Our target is a response regulator receiver protein from Spirosoma, possibly a single domain of it: MRQATNPLIYVVDDDPYHLELVNYIFRRYHAHCKLRCFNDGTDMLFHLTHQLDRQLPNLILLDWNMPVMAGNHVLELLRMDSQWQSIPVVVLSNSEVDKDRARSYHLGGRAFIAKAETLQELIDTIALILELWLA

Our starting binder is a nanobody, numbered sequentially along its chain: EVQLVESGGGLVQPGGSLRLSCTTSTSLDEIFRMGWYRQAPGKQRELVASIAHDGSPTYADSMKGRFTISRDNARNTVFLEMNNLTTEDTAVYYCNAQLLGDTFATTDYWGQGTQVTVSS

Structure prediction before any mutation:
């Protein structure tokens, strides 16, 4: 078994409805994962800085388009710490602008994926993300 | 299609307690959100409490501290425990289930309602 028992996943998104959708999908289809949701990149970074979970997350799902602290700023801060920069980060975005994609990868993002437009697409996207980057 | 059956309503004195139950035809695991609403005569239907798929409750401000929503997945049942009731709580209480559609919009399903009457 190469997967961690009960892997810890952080999800950062300013849209509380999207967080509820993701949480629903994890509980229904990936109940073995521990999910922690944040409305704000600052709150997630507070968790990491103070080690509130007593472990690092195995994966971060990061919304790119956030009004207070944008996804690029979150990536910049994550790469400043030697332990945090090893955490795989998959970026979710409402647009596939080439500039944003390139910037995400430059800052250390593992993938830049368009946000799903249907429930089935979101289910499939999450399953694929977990298969490819949760190890 | 989700069928919802409420029970537990009735007549109670002020300061009394009631426990409402809502049994669903579909596993609670398949339901995005469950809720209790109420409607007094001449008033609009209003949220009393809801419970997310993960068990996290939400309460209307006026119900805070007096009402508790909970669920029993094994019995496909959601409960509303109502304490310290007043005449202002007299209403028909409706169970609600929200299911996700293809485009993330929810479809609401409603029970028939159960009457709660608080009277001395």
């Amino acid at each position: 078994m190469r997967q961690a028992t009960n892997p810890l996943i952080y999800v950062v998104d300013d849209d509380p409805y999207h967080l509820e959708l993701v949480n629903y999908i994890f509980r229904r289809y990936h109940a073995h994962c521990k999910l922690r949701c944040f409305n704000d990149g600052t709150d997630m970074l507070f968790h990491l800085t103070h080690q509130l979970d007593r472990q690092l997350p195995n994966l971060i799902l990061l919304d790119w388009n956030m009004p207070v602290m944008a996804g690029n700023h979150v990536l910049e801060l994550l790469r400043m710490d030697s332990q945090w920069q090893s955490i795989p980060v998959v970026v979710l975005s409402n647009s596939e602008v080439d500039k944003d994609r390139a910037r995400s990868y430059h800052l250390g993002g593992r993938a830049f994926i368009a946000k799903a437009e249907t429930l089935q697409e979101l289910i499939d996207t999450i399953a694929l993300i977990l298969e490819l980057w949760l190890a | 299609e989700v069928q919802l059956v409420e029970s537990g309503g009735g007549l109670v004195q002020p300061g009394g307690s009631l426990r409402l139950s809502c049994t669903t035809s579909t596993s609670l695991d398949e339901i995005f959100r469950m809720g209790w609403y109420r409607q007094a005569p001449g008033k609009q239907r209003e949220l009393v409490a809801s419970i997310a798929h993960d068990g996290s409750p939400t309460y209307a401000d006026s119900m805070k501290g007096r009402f508790t929503i909970s669920r029993d997945n094994a019995r496909n049942t959601v409960f509303l425990e109502m304490n310290n009731l007043t005449t202002e709580d007299t209403a028909v209480y409706y169970c609600n289930a929200q299911l996700l559609g293809d485009t993330f919009a929810t479809t609401d399903y409603w029970g028939q309602g159960t009457q709660v009457t608080v009277s001395s």

The site on the target comprises helical residues Tyr17, Glu20, Leu21, Asn23, Tyr24, Arg27, Arg28, Leu119 and Leu122, plus a loop from Ala116 to Thr118. Every structure and effect we discuss is computed, with no measurement behind it. The starting nanobody is our current lead, and each mutant is built on the lead of the moment.

## Mutant 1

We begin with Arg33Leu in CDR1 and Asp54Asn in CDR2. Arg33 forms a salt bridge with target Glu20, while Asp54 hydrogen-bonds to target Asn23 and rests against Arg27. Predicted binding is far weaker, and no reliable pose emerges. Both replacements remove a charge near an oppositely charged partner, so either could be responsible.

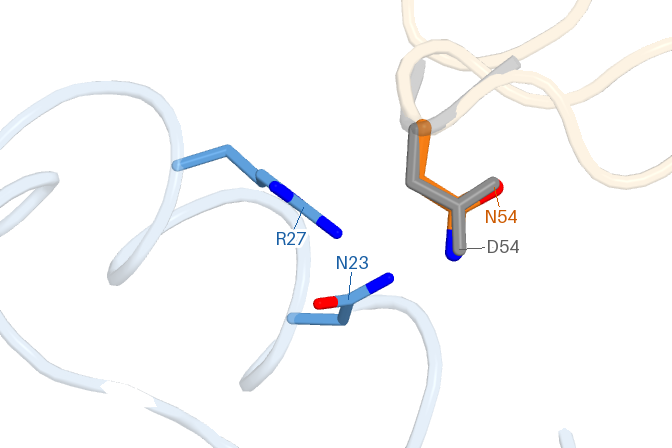
Asp54Asn beside target Asn23 and Arg27, with the old side chain gray, the new one orange and target residues blue. Only one of the repeated predictions is pictured each time, with dashes for its possible hydrogen bonds; only those that persist from model to model count as bonds in the text.

## Mutant 2

Next come Asp29Asn in CDR1 and Leu100Phe in CDR3. Asp29 pairs with target Arg28, and Leu100 nestles against target Leu21, Tyr24 and Leu119. The combination is predicted to destabilize the complex severely, leaving its arrangement uncertain. Losing the salt bridge may matter, as may crowding by the larger ring.

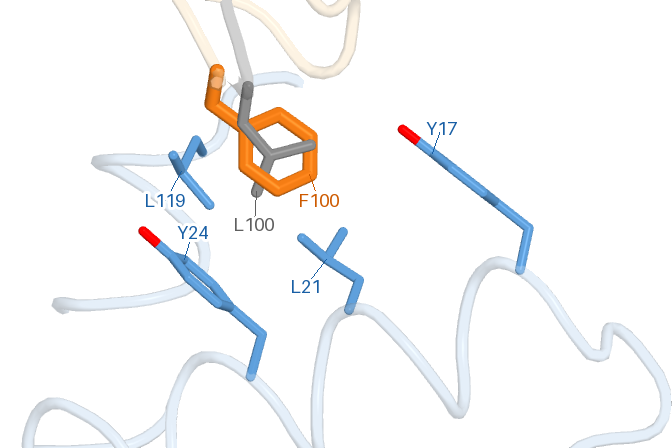
Leu100Phe among target Tyr17, Leu21, Tyr24 and Leu119.

## Mutant 3

His53Ala and Leu100Ala shorten two side chains: CDR2's His53, against target Tyr24 and Arg27, and Leu100, in its hydrophobic patch. This is expected to hurt badly. The nanobody cannot be placed with confidence, plausibly because alanines leave gaps on both sides of target Tyr24.

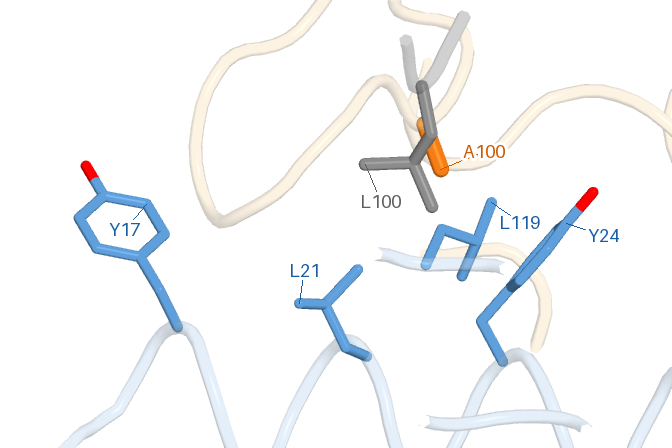
Leu100Ala with target Tyr17, Leu21, Tyr24 and Leu119.

## Mutant 4

In CDR3 we try Gly101Ala and Phe104Met. Gly101 grazes target Leu119. Phe104 lies against target Leu21, Ala116 through Leu119, and Leu122, with a backbone hydrogen bond to Tyr17.

The mutant is predicted to bind more tightly and becomes the current lead. Ala101 still only grazes the target, and Met104 retains every contact except target Ala116. Flexible methionine may fit this hollow better, or alanine may steady the loop; we cannot separate them.

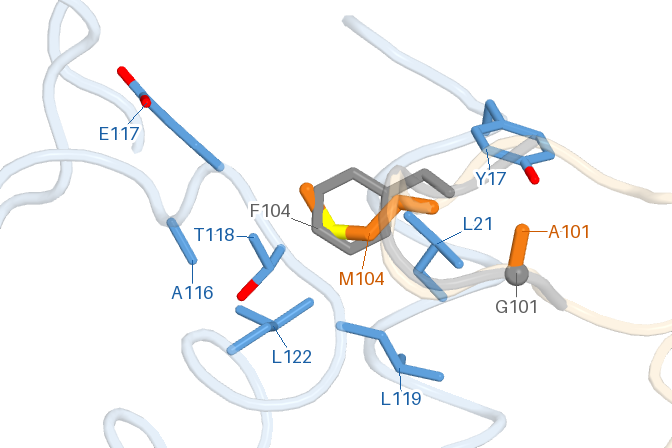
Phe104Met and Gly101Ala near target Tyr17, Leu21, Ala116 through Leu119, and Leu122.

## Mutant 5

Now consider Phe32Trp and Asp102Ile. CDR1's Phe32 sits against target Tyr17, Glu20, Leu21 and Tyr24. CDR3's Asp102 touches target Thr118 and shares a backbone-to-backbone hydrogen bond with Leu119. The pair is predicted to be very harmful, with no dependable model of the complex. Tryptophan may be too bulky, or branched isoleucine may disturb the backbone pairing.

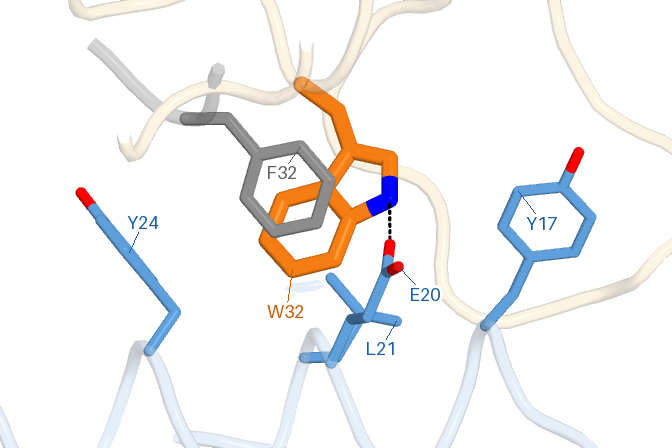
Phe32Trp with target Tyr17, Glu20, Leu21 and Tyr24.

## Mutant 6

Thr103Asn changes a CDR3 residue that merely brushes target Glu117. It is predicted to stabilize the complex, so we carry it forward. Asparagine makes the same faint contact, which leaves the gain unexplained, though it may suit the loop's shape better.

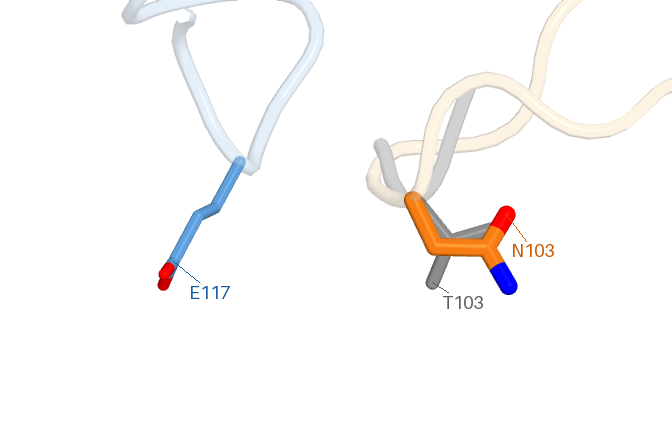
Thr103Asn beside target Glu117.

## Mutant 7

Phe32Gln puts a polar amide in place of the ring lying on target Tyr17, Glu20, Leu21 and Tyr24. On its own, it makes predicted binding much weaker and the pose unreliable. Glutamine probably cannot cover this largely hydrophobic surface as a flat phenyl ring does.

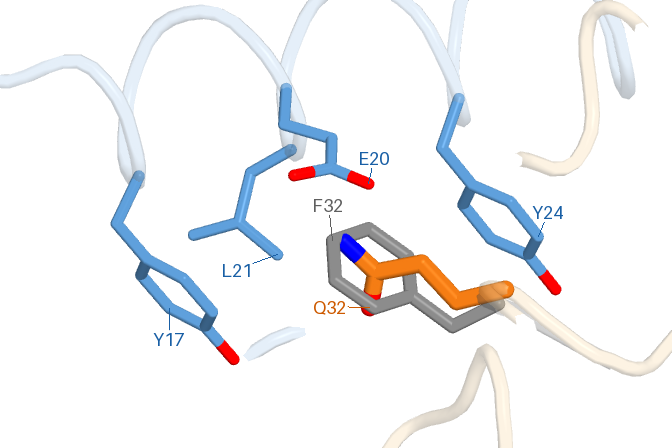
Phe32Gln, overlaid on the earlier pose, with target Tyr17, Glu20, Leu21 and Tyr24.

## Mutant 8

Asp54Ser alters the partner of target Asn23 and Arg27, while Met104Phe returns a ring to the hollow by target Leu21 and Leu122. Together they are expected to hurt considerably. Ser54 hardly reaches either partner, Phe104 regains target Ala116, and binder Thr106 slips off target Tyr17. The lost hydrogen bond at 54 is a plausible cause, but the reversion may contribute.

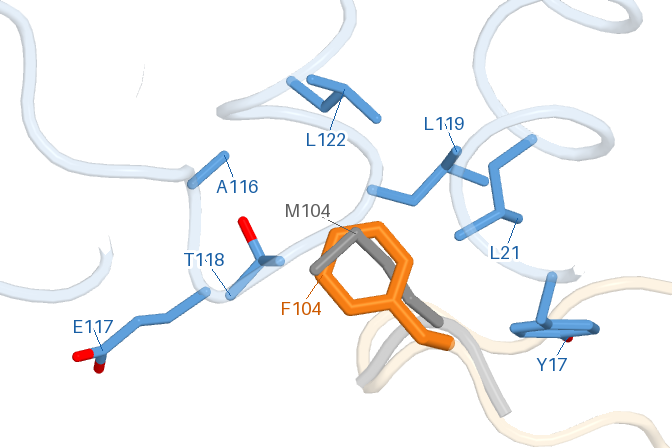
Met104Phe near target Tyr17, Leu21, Ala116 through Leu119, and Leu122.

## Mutant 9

With Asp29Val and Asp102Thr, we replace the aspartate bridging to target Arg28 and the one beside target Thr118 and Leu119. The complex is predicted to be strongly destabilized, and its geometry is unclear. Valine cannot form a salt bridge, and threonine, branched like the earlier isoleucine, might strain the backbone at 102.

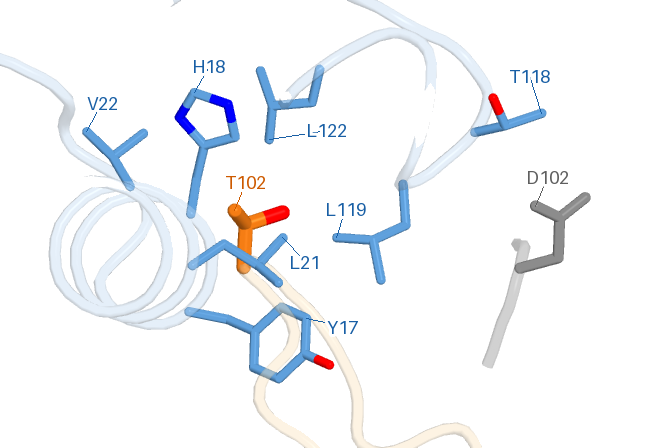
Asp102Thr, overlaid on the earlier pose, near target Leu21, Thr118, Leu119 and Leu122.

## Mutant 10

Asn103Thr and Thr106Pro both lie in CDR3, where Asn103 brushes target Glu117 and Thr106 leans on target Tyr17. This mutant is predicted to bind more weakly. Thr103 remains peripheral, and Pro106 scarcely meets the tyrosine. Undoing an earlier gain probably costs something, and proline may also constrain the loop.

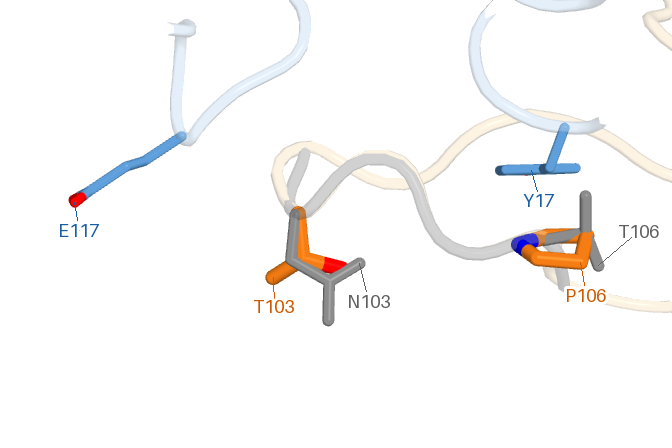
Thr106Pro and Asn103Thr with target Tyr17 and Glu117.

## Mutant 11

Asp54Val and Thr106Ile make two polar residues hydrophobic, one facing target Asn23 and Arg27, the other target Tyr17. Predicted binding falls sharply, and no trustworthy pose is found. Valine's side chain cannot hydrogen-bond, although isoleucine could share the blame.

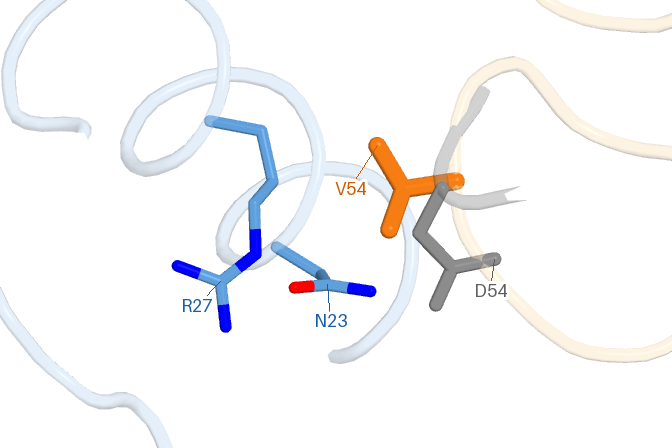
Asp54Val beside target Asn23 and Arg27.

## Mutant 12

Thr106Leu changes only the threonine resting on target Tyr17. The replacement is predicted to be very harmful. Leucine still lies against the tyrosine, so the contacts do not explain the loss. Perhaps the loop depends on threonine's small size or hydroxyl.

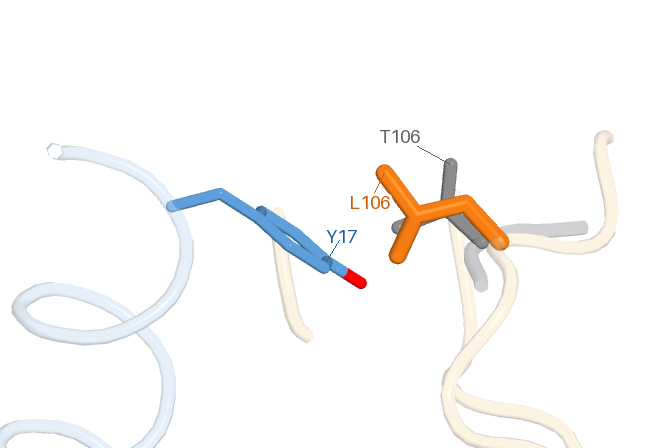
Thr106Leu beside target Tyr17.

## Mutant 13

Here Asp54Asn appears alone, neutralizing the residue that faces target Asn23 and Arg27. It is expected to hurt. Asn54 stays against Arg27 but loses the hydrogen bond to Asn23, and binder Thr106 leaves target Tyr17. A carboxylate apparently suits an amide donor and a nearby arginine better. The loss is milder than in mutant 1, suggesting that Arg33Leu did damage there, though the lead has since changed.

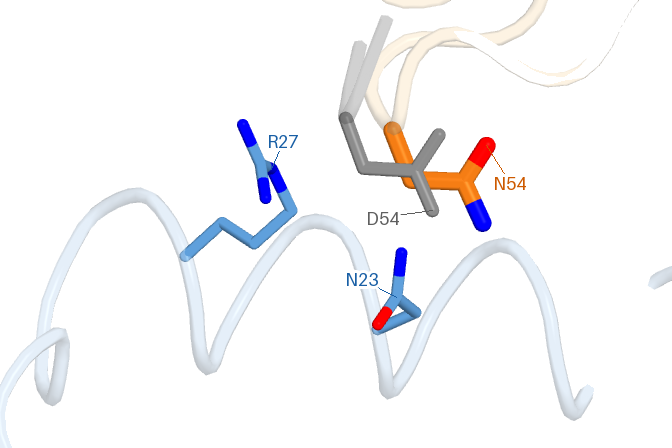
Asp54Asn with target Asn23 and Arg27.

## Mutant 14

In CDR2 we make Ala52Ser and His53Asn. Ala52 skims target Glu20, and His53 now rests just on target Tyr24. The pair is predicted to be helpful and gives us a new current lead.

Ser52 remains marginal. Asn53 keeps the Tyr24 contact and adds hydrogen bonds to target Arg27, including one involving backbone. Binder Glu30 gains a backbone hydrogen bond to target Tyr24, while binder Asp29 loses its salt bridge to target Arg28 and binder Thr106 its packing on target Tyr17. The new hydrogen bonds likely outweigh those losses, though neither replacement is tested alone.

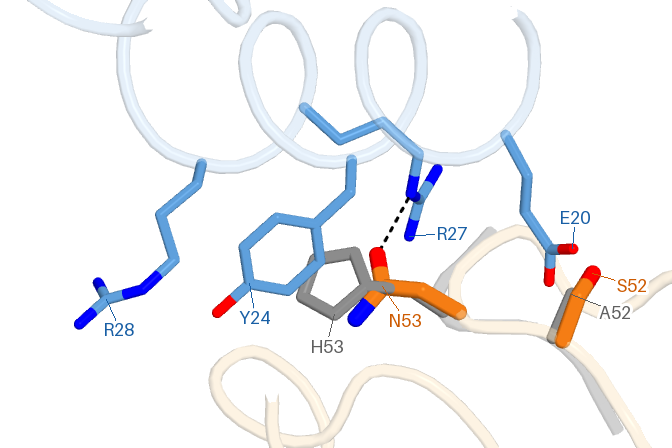
His53Asn and Ala52Ser near target Glu20, Tyr24, Arg27 and Arg28.

## Mutant 15

Ser52Tyr and Asp54Tyr enlarge the residue skimming target Glu20 and the one bonded to target Asn23. The nanobody is predicted to bind far more weakly.

Tyr52 meets target Pro16, Tyr17 and Glu20. Tyr54 meets target Pro16, Leu19, Glu20, Asn23 and Cys37, with a backbone hydrogen bond to Glu20. However, binder Arg33 loses its salt bridge, and binder Glu30 and Asn53 lose their backbone hydrogen bonds. The rings seem to buy new packing by displacing the polar network.

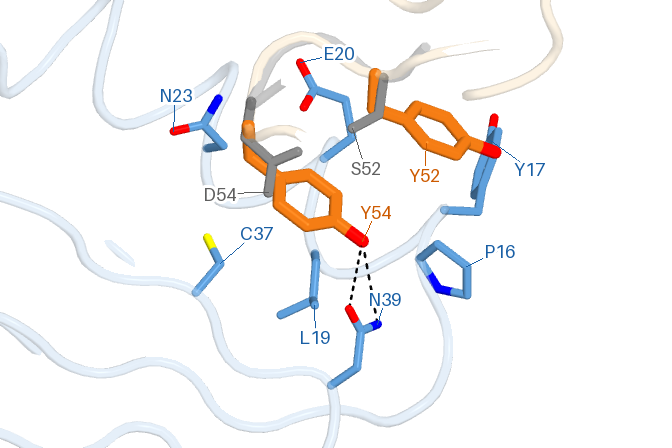
Asp54Tyr and Ser52Tyr, with the old binder overlaid on the new pose, near target Pro16, Tyr17, Leu19, Glu20, Asn23 and Cys37.

## Mutant 16

Leu100Thr changes the side chain tucked among target Leu21, Tyr24 and Leu119. This one replacement is predicted to destabilize the complex greatly, and the pose becomes doubtful. Threonine is shorter and polar, so it probably underfills the patch and buries a hydroxyl.

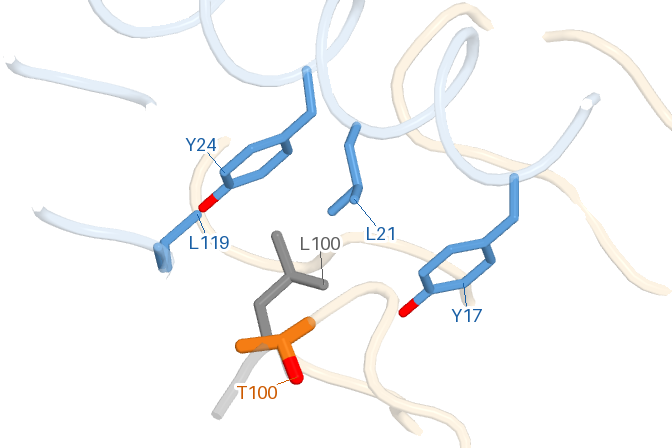
Leu100Thr, overlaid on the earlier pose, with target Tyr17, Leu21, Tyr24 and Leu119.

## Mutant 17

Now we try Asn53His and Thr106Lys. Asn53 touches target Tyr24 and hydrogen-bonds to Arg27, while Thr106 is only faintly in contact with target Tyr17. Predicted binding is much weaker. His53 lies against target Tyr24, Arg27 and Arg28 without those hydrogen bonds, and binder Glu30 loses its bond to Tyr24. Lys106 settles on the target tyrosine at 17. Again packing seems a poor trade for hydrogen bonds, though lysine may itself be costly.

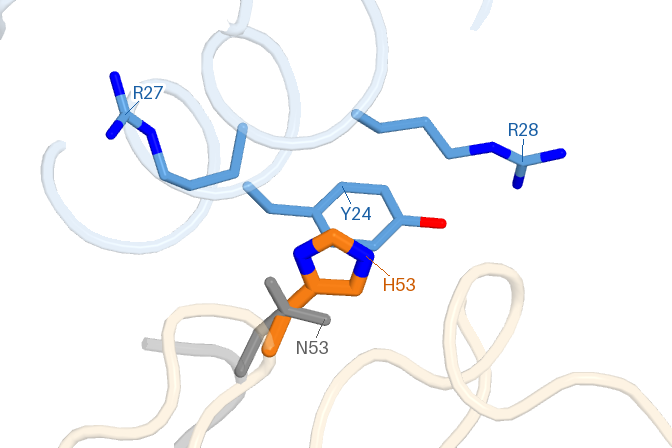
Asn53His with target Tyr24, Arg27 and Arg28.

## Mutant 18

We turn to Glu30Trp and Leu100Ile. CDR1's Glu30 rests on target Arg28, forms a salt bridge with it, and has a backbone hydrogen bond to target Tyr24. Leu100 contacts target Leu21, Tyr24 and Leu119. These replacements are expected to hurt a great deal.

Trp30 keeps the packing and backbone bond but loses the salt bridge. Ile100 loses target Tyr24, perhaps because it branches closer to the backbone, while binder Thr106 regains target Tyr17. Either loss could explain the result.

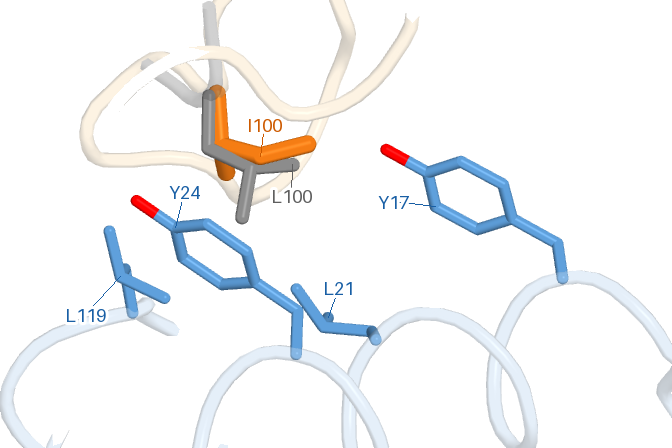
Leu100Ile with target Tyr17, Leu21, Tyr24 and Leu119.

## The resulting design

Our best design is mutant 14, carrying Ala52Ser, His53Asn, Gly101Ala, Thr103Asn and Phe104Met: EVQLVESGGGLVQPGGSLRLSCTTSTSLDEIFRMGWYRQAPGKQRELVASISNDGSPTYADSMKGRFTISRDNARNTVFLEMNNLTTEDTAVYYCNAQLLADNMATTDYWGQGTQVTVSS

It is predicted to bind far more tightly than the starting nanobody, with moderate confidence in the modelled interface.

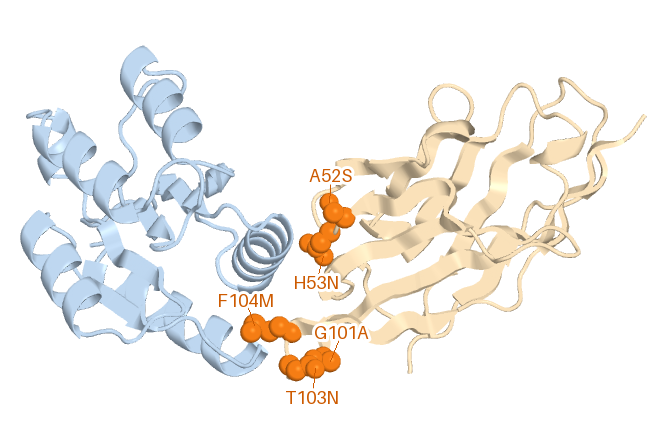
The final complex, with the target pale blue, the binder pale orange and side chains that differ from the start as orange spheres.

So what does this target want? The predictions favor closely fitted hydrophobic side chains over its Tyr17, Leu21, Tyr24, Leu119 and Leu122: phenylalanine at binder position 32, leucine at 100 and, tested only alongside other changes, methionine at 104.

Around that core, they favor complementary polar partners. Binder Glu30 pairs with target Arg28, Arg33 with target Glu20, Asn53 with target Arg27, and Asp54 with target Asn23. In CDR3, they favor asparagine at 103, threonine at 106, and keeping Asp102 with its backbone bond to target Leu119.

They argue against polar replacements in the core, removing the charge at 54, leucine at 106, and paired bulky rings at 52 and 54. Here, added contact is a poor bargain in the models when it costs hydrogen bonds and salt bridges.